A methionine on a helix of the target, a DUF503 domain-containing protein, offered a flexible, greasy side chain for a binder to close around. A phenylalanine and a leucine extended this nonpolar patch, and charged residues bordered it. The starting binder was a helical miniprotein of 88 residues.

Target sequence: MRMWRSYESPVFGILMLEIKVQGAKSLKDRRQVFRSLQTLLRKRWNVSVTDLGPSGSWSDLAMAVGIVGSSFDSVEDTLSDVMRFLNMKEELSEFSIVRMKREVEKYDVF

Starting binder sequence: MSRRLTKEEVLEKVRKLLEEAERASDYGEKARAVAEIYVDVYRFLKGEKGAPPLKDAVPDVVDADFSDEQLIKLAKVFIAKLENAENQ

Predicted structure:
Amino acid sequence: MRMWRSYESPVFGILMLEIKVQGAKSLKDRRQVFRSLQTLLRKRWNVSVTDLGPSGSWSDLAMAVGIVGSSFDSVEDTLSDVMRFLNMKEELSEFSIVRMKREVEKYDVF
Amino acid sequence: MSRRLTKEEVLEKVRKLLEEAERASDYGEKARAVAEIYVDVYRFLKGEKGAPPLKDAVPDVVDADFSDEQLIKLAKVFIAKLENAENQ
Repeated sequence: MRMWRSYESPVFGILMLEIKVQGAKSLKDRRQVFRSLQTLLRKRWNVSVTDLGPSGSWSDLAMAVGIVGSSFDSVEDTLSDVMRFLNMKEELSEFSIVRMKREVEKYDVF
Repeated sequence: MSRRLTKEEVLEKVRKLLEEAERASDYGEKARAVAEIYVDVYRFLKGEKGAPPLKDAVPDVVDADFSDEQLIKLAKVFIAKLENAENQ
């Protein structure tokens, strides 16, 4: 008998962002931008969002967005949707996305 | 058999959509008009694959939590990108 009912492999996607916060006067200004983006992203998608820590600058924010899914295509589509949403939010914001990097990887089940 | 719109034809369309957005009392109708401006502008500037289908663009606008006033500002930003298009 063939084993044709196997579990799907999990796929992990990560989007890393480097953001310049225009007019930042303190680390508090940077954190406020991060928390605003975190809230908006998690409201719409089931994603994990984290601050990648301070640099030497009040105006530099690095953050990561992570997602797990059951197919490469669905994870890629979600990350593309997230990237497009962030670019739209950027249009009226006092921040600029200066770098984006994404990676998607499929893992073995058990 | 369809033909591709010129810059001036897209500008005429998106300017009408801006008027619709300005007149709309319903947030959803306003956001839909703004999403359509976004799609039309980006498809012209970056090709057919430069923007998603309208049905996917609408959630991008709605879920960003723009106010009615910000929606109008956003539409004007997109139109200005088309008006002031530059080489990249």

All structures and outcomes here were computed rather than measured, with the effect of each change inferred from how a predicted interface was rated.

The methionine, target M88, was surrounded by binder Y38, V61, F66, L74 and F78. Target L92 lay against binder F66, Q70, K73 and L74, while binder A64 rested on target F85 and made a backbone hydrogen bond to target K89. Around this patch, binder D60 formed salt bridges with target R44 and R84, D63 with R44, and D65 with K43. Target E91 accepted a hydrogen bond from binder Y42 and paired with binder K81. Each variant was made from the best design so far, called the template, and compared with it. Every change was in the binder.

The first variant carried P59W and ranked far lower than the starting design. Proline 59, in the binder's third helix, had only grazed target R44. Tryptophan can stack against arginine, but the model found no convincing placement for this variant. The large ring may have crowded the neighboring D60 and its salt bridges, or the helix may have missed proline's rigidity.

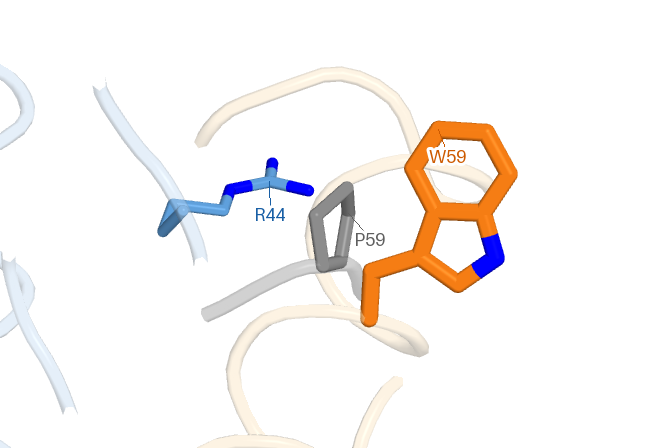
P59W is shown near target R44, with the old side chain in gray, the new one in orange and target residues in blue. Dashes in these pictures mark polar contacts in a single prediction; the text counts only contacts that most of the models share.

P59W was then combined with K73V, and predicted binding was much weaker. Lysine 73, in the fourth helix, had leaned on target L92, a contact that the hydrocarbon stem of a lysine can supply. Valine is nonpolar too, but has less reach. The complex was again unresolved, and since P59W had done the same alone, little could be learned about the valine.

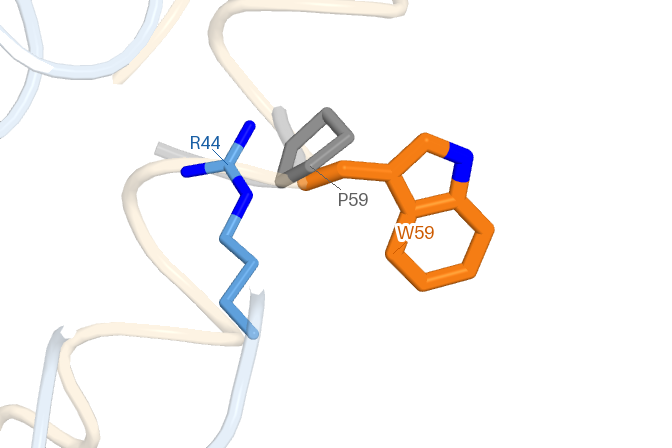
P59W is shown near target R44, with the variant laid onto the template's pose.

With Y38F and A64V, the modelled interaction became far weaker. Y38, in the second helix, had lain against target R84 and M88, and phenylalanine kept its ring while dropping the hydroxyl. Valine added a branched side chain in the third helix, where alanine sat against target F85 and the backbone bonded to K89. Crowding at this close approach was a plausible cause, but the changes were not separated and no reliable arrangement emerged.

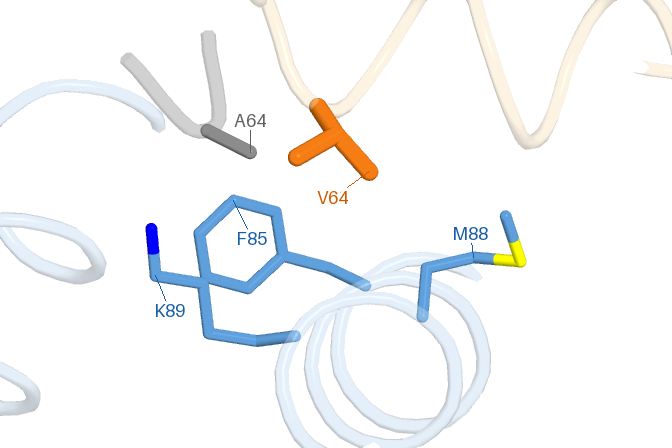
A64V is shown with target F85, M88 and K89.

The variant with F66M and L74K underperformed badly in silico. F66, in the loop before the fourth helix, had touched target M88, K89 and L92, and L74, within that helix, had touched M88, E91 and L92. Methionine traded a flat ring for a flexible chain, and lysine brought a charge to the nonpolar patch. Lysine might in principle have paired with E91, but the model gave no dependable complex to support that.

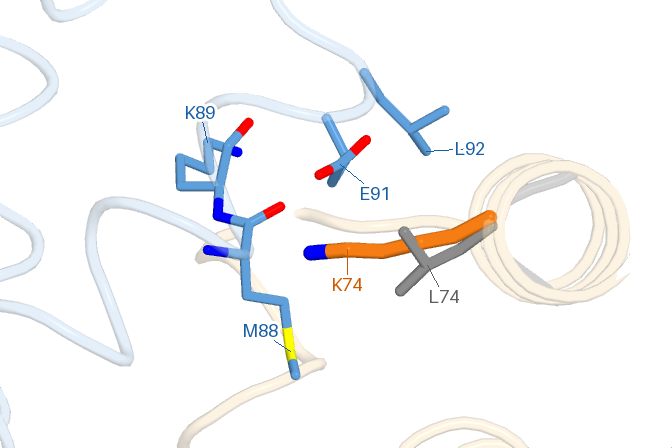
L74K is shown with target M88, K89, E91 and L92, with the variant laid onto the template's pose.

Together, D60E and D63E were predicted to impair binding severely. Both aspartates, in the third helix, had formed salt bridges with target R44, and D60 had also reached R84. Glutamate preserved the charge while lengthening each side chain by one carbon. The binder's position became uncertain, suggesting that at least one of these sites needed the right reach as well as the right charge.

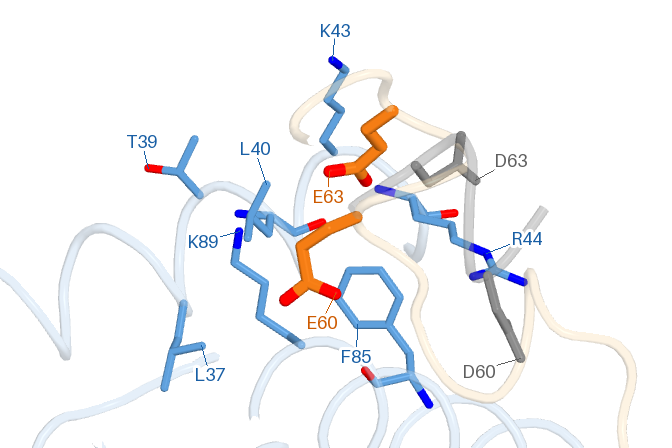
D60E and D63E are shown with target L37, T39, L40, K43, R44, F85 and K89, with the variant laid onto the template's pose.

L74F with V77W ranked far below the template. Both changes put aromatic rings on the fourth helix, one replacing the leucine against target M88, E91 and L92, the other a valine that only skimmed E91 and L92. Larger rings can bury more surface if there is room for them. No trustworthy fit was found, so this face may already have been too snug for one or both.

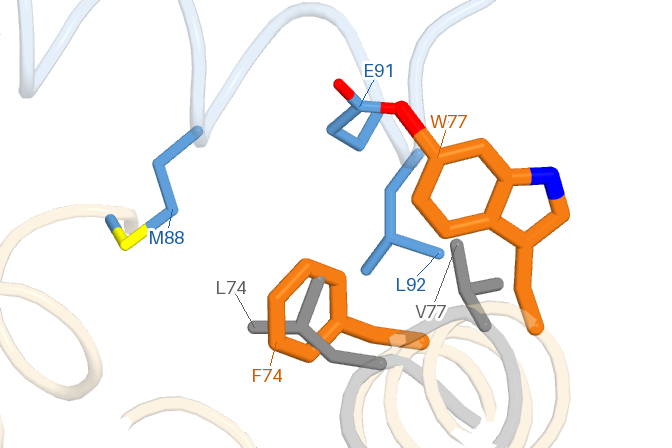
L74F and V77W are shown with target M88, E91 and L92.

When Q70Y was paired with L74K, predicted binding fell sharply. Q70, early in the fourth helix, had rested against target L92, a surface that a tyrosine ring could conceivably cover. The binder could not be placed reliably. The lysine at 74 again replaced a central nonpolar contact and may have been enough to explain the result, leaving the tyrosine's part unknown.

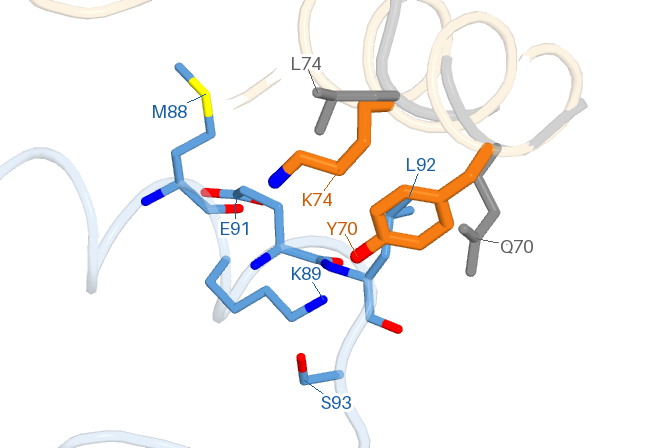
L74K and Q70Y are shown with target M88, K89, E91, L92 and S93, with the variant laid onto the template's pose.

The next variant, P52N with D65E, gave a much weaker modelled interaction. Both residues lay in binder loops, P52 against target R84 and D65 in a salt bridge with target K43. Asparagine removed a ring that restrained the backbone, and glutamate lengthened the acidic side chain. Either could have disturbed the fit, and the ill-defined complex did not reveal which.

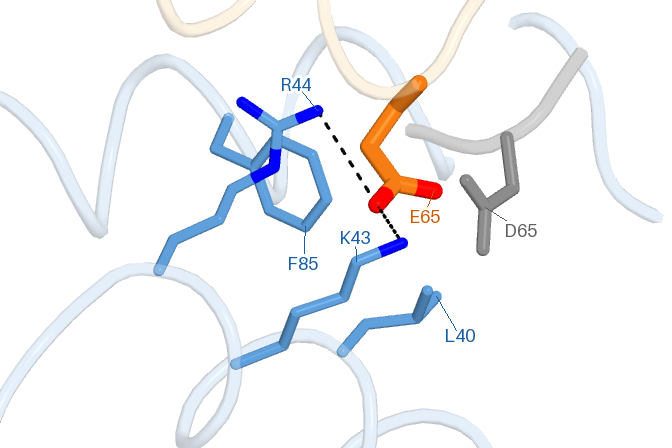
D65E is shown with target L40, K43, R44 and F85.

Q70R, made alone, was predicted to impair binding greatly. It replaced the neutral glutamine beside target L92 with a longer, positively charged residue, and the model no longer settled on a binding arrangement. Added bulk or repulsion from nearby target K89 could have contributed, although glutamine's modest contact did not by itself explain so large an effect.

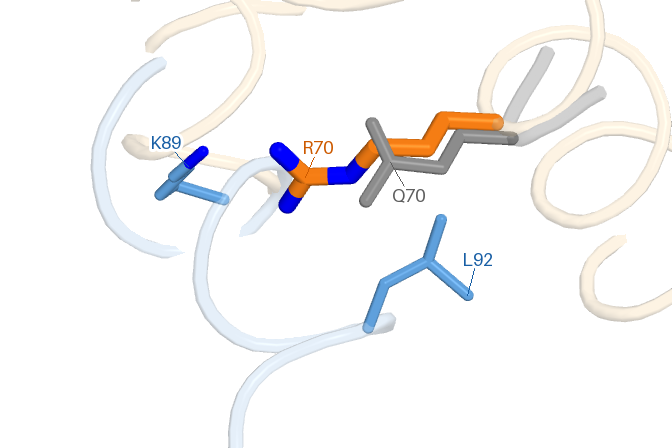
Q70R is shown with target K89 and L92, with the variant laid onto the template's pose.

A variant bearing F78R and K81Y ranked much lower. In the fourth helix, F78 had covered target M88 and E91, while K81 had supplied E91 with an opposite charge. The changes in effect swapped the aromatic and basic positions. No credible complex remained, consistent with a need to keep the ring near the methionine and the charge farther out.

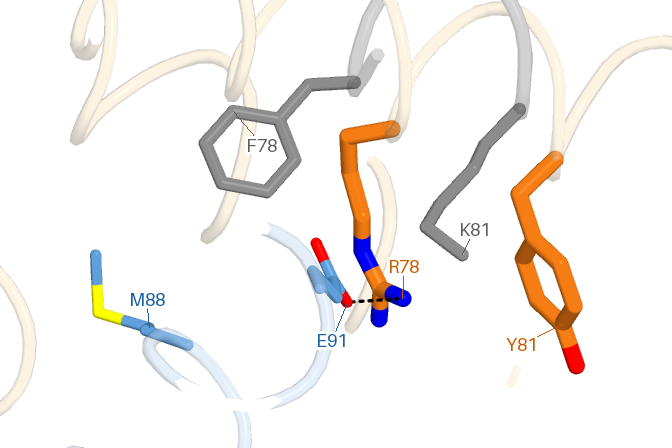
F78R and K81Y are shown with target M88 and E91.

V77H and K81E together left predicted binding far weaker. Histidine put a polar ring where valine had lightly touched target E91 and L92, and glutamate reversed the charge of E91's salt-bridge partner. Repulsion between the two acids was a likely problem, but with no well-defined complex the histidine could not be cleared.

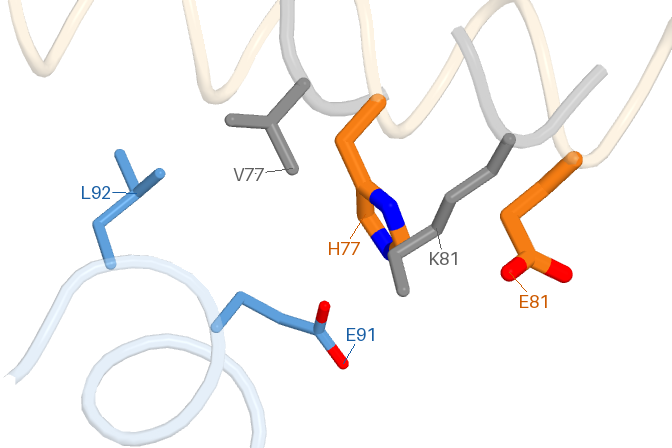
V77H and K81E are shown with target E91 and L92.

The combination of Q70V and K73R strongly underperformed the template in silico. Both original residues had flanked target L92. Valine was shorter, branched and less suited to a helix than glutamine, while arginine kept lysine's charge in a broader head group. The placement was again unreliable, and the old contacts did not show which change mattered. The starting design remained the template.

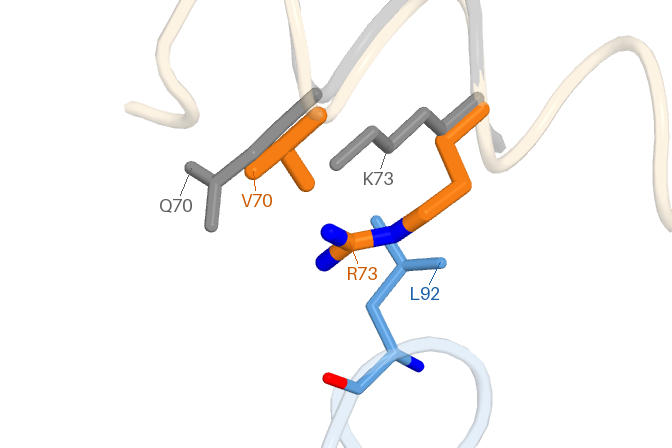
Q70V and K73R are shown with target L92, with the variant laid onto the template's pose.

E20K was tried alone and ranked higher. Position 20 lay in the binder's first helix, and neither glutamate nor lysine kept any lasting contact with the target, so the contacts did not explain the gain. The charge reversal may have acted indirectly, through the binder's own fold. This variant became the template.

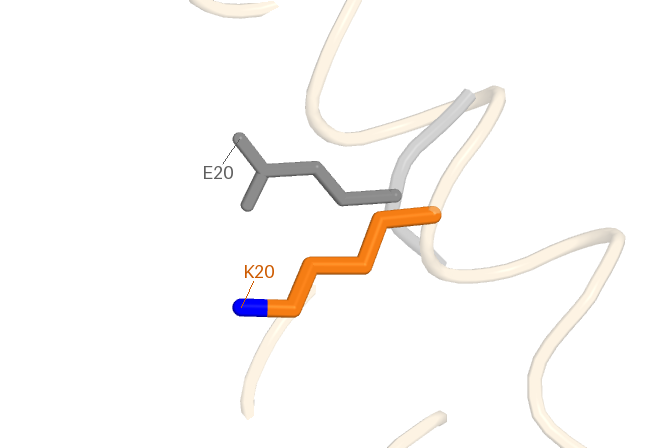
E20K is shown, with no target residue close enough to be drawn.

Adding P59S and F66Y made the modelled interaction stronger. Serine, like the proline before it, only brushed target R44. In this template F66 had lain against target M88 and L92, whereas tyrosine lay against K89 and L92, where its hydroxyl may have suited the more polar edge of the patch. Elsewhere, binder D60 gained contact with target F85 and M88, binder V61 and F78 lost touch with M88, and binder D56 came near the like charge of target D81. The net gain could not be assigned to either change, and both were carried forward.

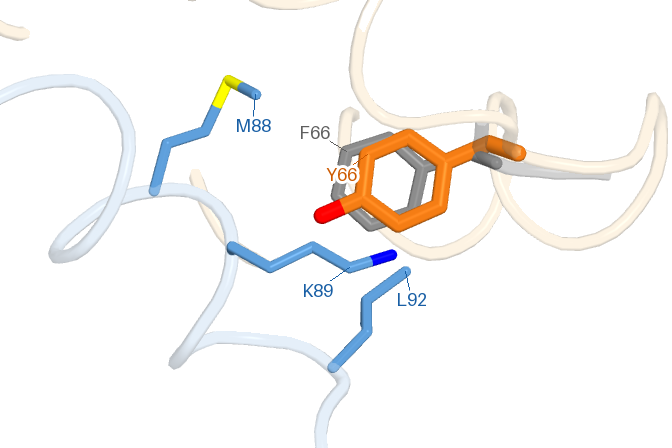
F66Y is shown with target M88, K89 and L92.

On this new template, L74D was predicted to weaken binding drastically. Leucine had fitted against target M88, E91 and L92, and with aspartate the model lost any clear placement. A short acid would be costly to bury there and would face the like charge of E91. This single change isolated the importance of position 74 and agreed with the earlier lysine and phenylalanine variants, pointing to a need for a nonpolar side chain of about leucine's size. The template was kept.

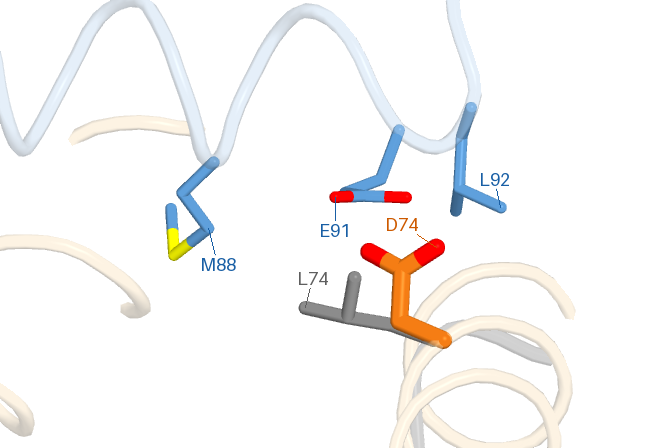
L74D is shown with target M88, E91 and L92, with the variant laid onto the template's pose.

With A64G and E86P, the variant outperformed the template in silico. Glycine gave up alanine's contact with target F85 but retained the backbone hydrogen bond to K89, and binder V61 and F78 returned to target M88. Position 86, in the binder's tail, stayed clear of the target as either residue. Removing the methyl group may have let the surfaces settle together, which would fit the poor result with valine at 64, but a contribution from the proline could not be excluded. Both changes were kept.

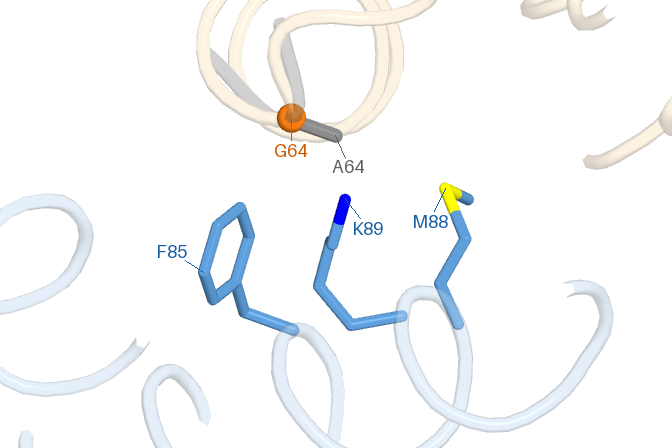
A64G is shown with target F85, M88 and K89.

That variant was the best overall. It carried E20K, P59S, A64G, F66Y and E86P, had a confidently predicted interface, and ranked far higher than the starting design.

Final binder sequence: MSRRLTKEEVLEKVRKLLEKAERASDYGEKARAVAEIYVDVYRFLKGEKGAPPLKDAVSDVVDGDYSDEQLIKLAKVFIAKLENAPNQ

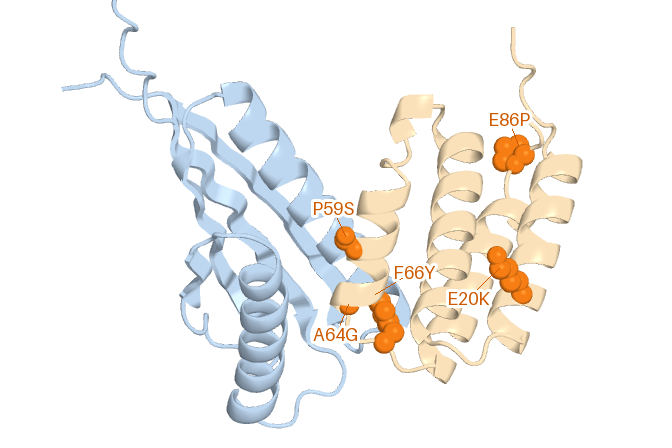
The whole final complex is shown with the target in pale blue, the binder in pale orange and the side chains that differ from the start as orange spheres.

For this target, the predictions favored a close nonpolar fit around M88 and L92. The binder supplied it with leucine at 74, aromatic rings at 38, 66 and 78, and valine at 61, while glutamine at 70 and lysine at 73 flanked target L92. At the border, the favored design kept short aspartates at 60, 63 and 65 for target R44, R84 and K43, proline at 52 against R84, and lysine at 81 with valine at 77 beside E91. Small residues appeared to suit 59 and 64, the latter bonding to target K89 through its backbone.

The clearest things to avoid, each tested alone, were tryptophan at 59, arginine at 70 and aspartate at 74. Paired changes also argued, less directly, against longer acids, extra bulk at 64, 74 or 77, lysine at 74, and loss of the positive charge facing target E91.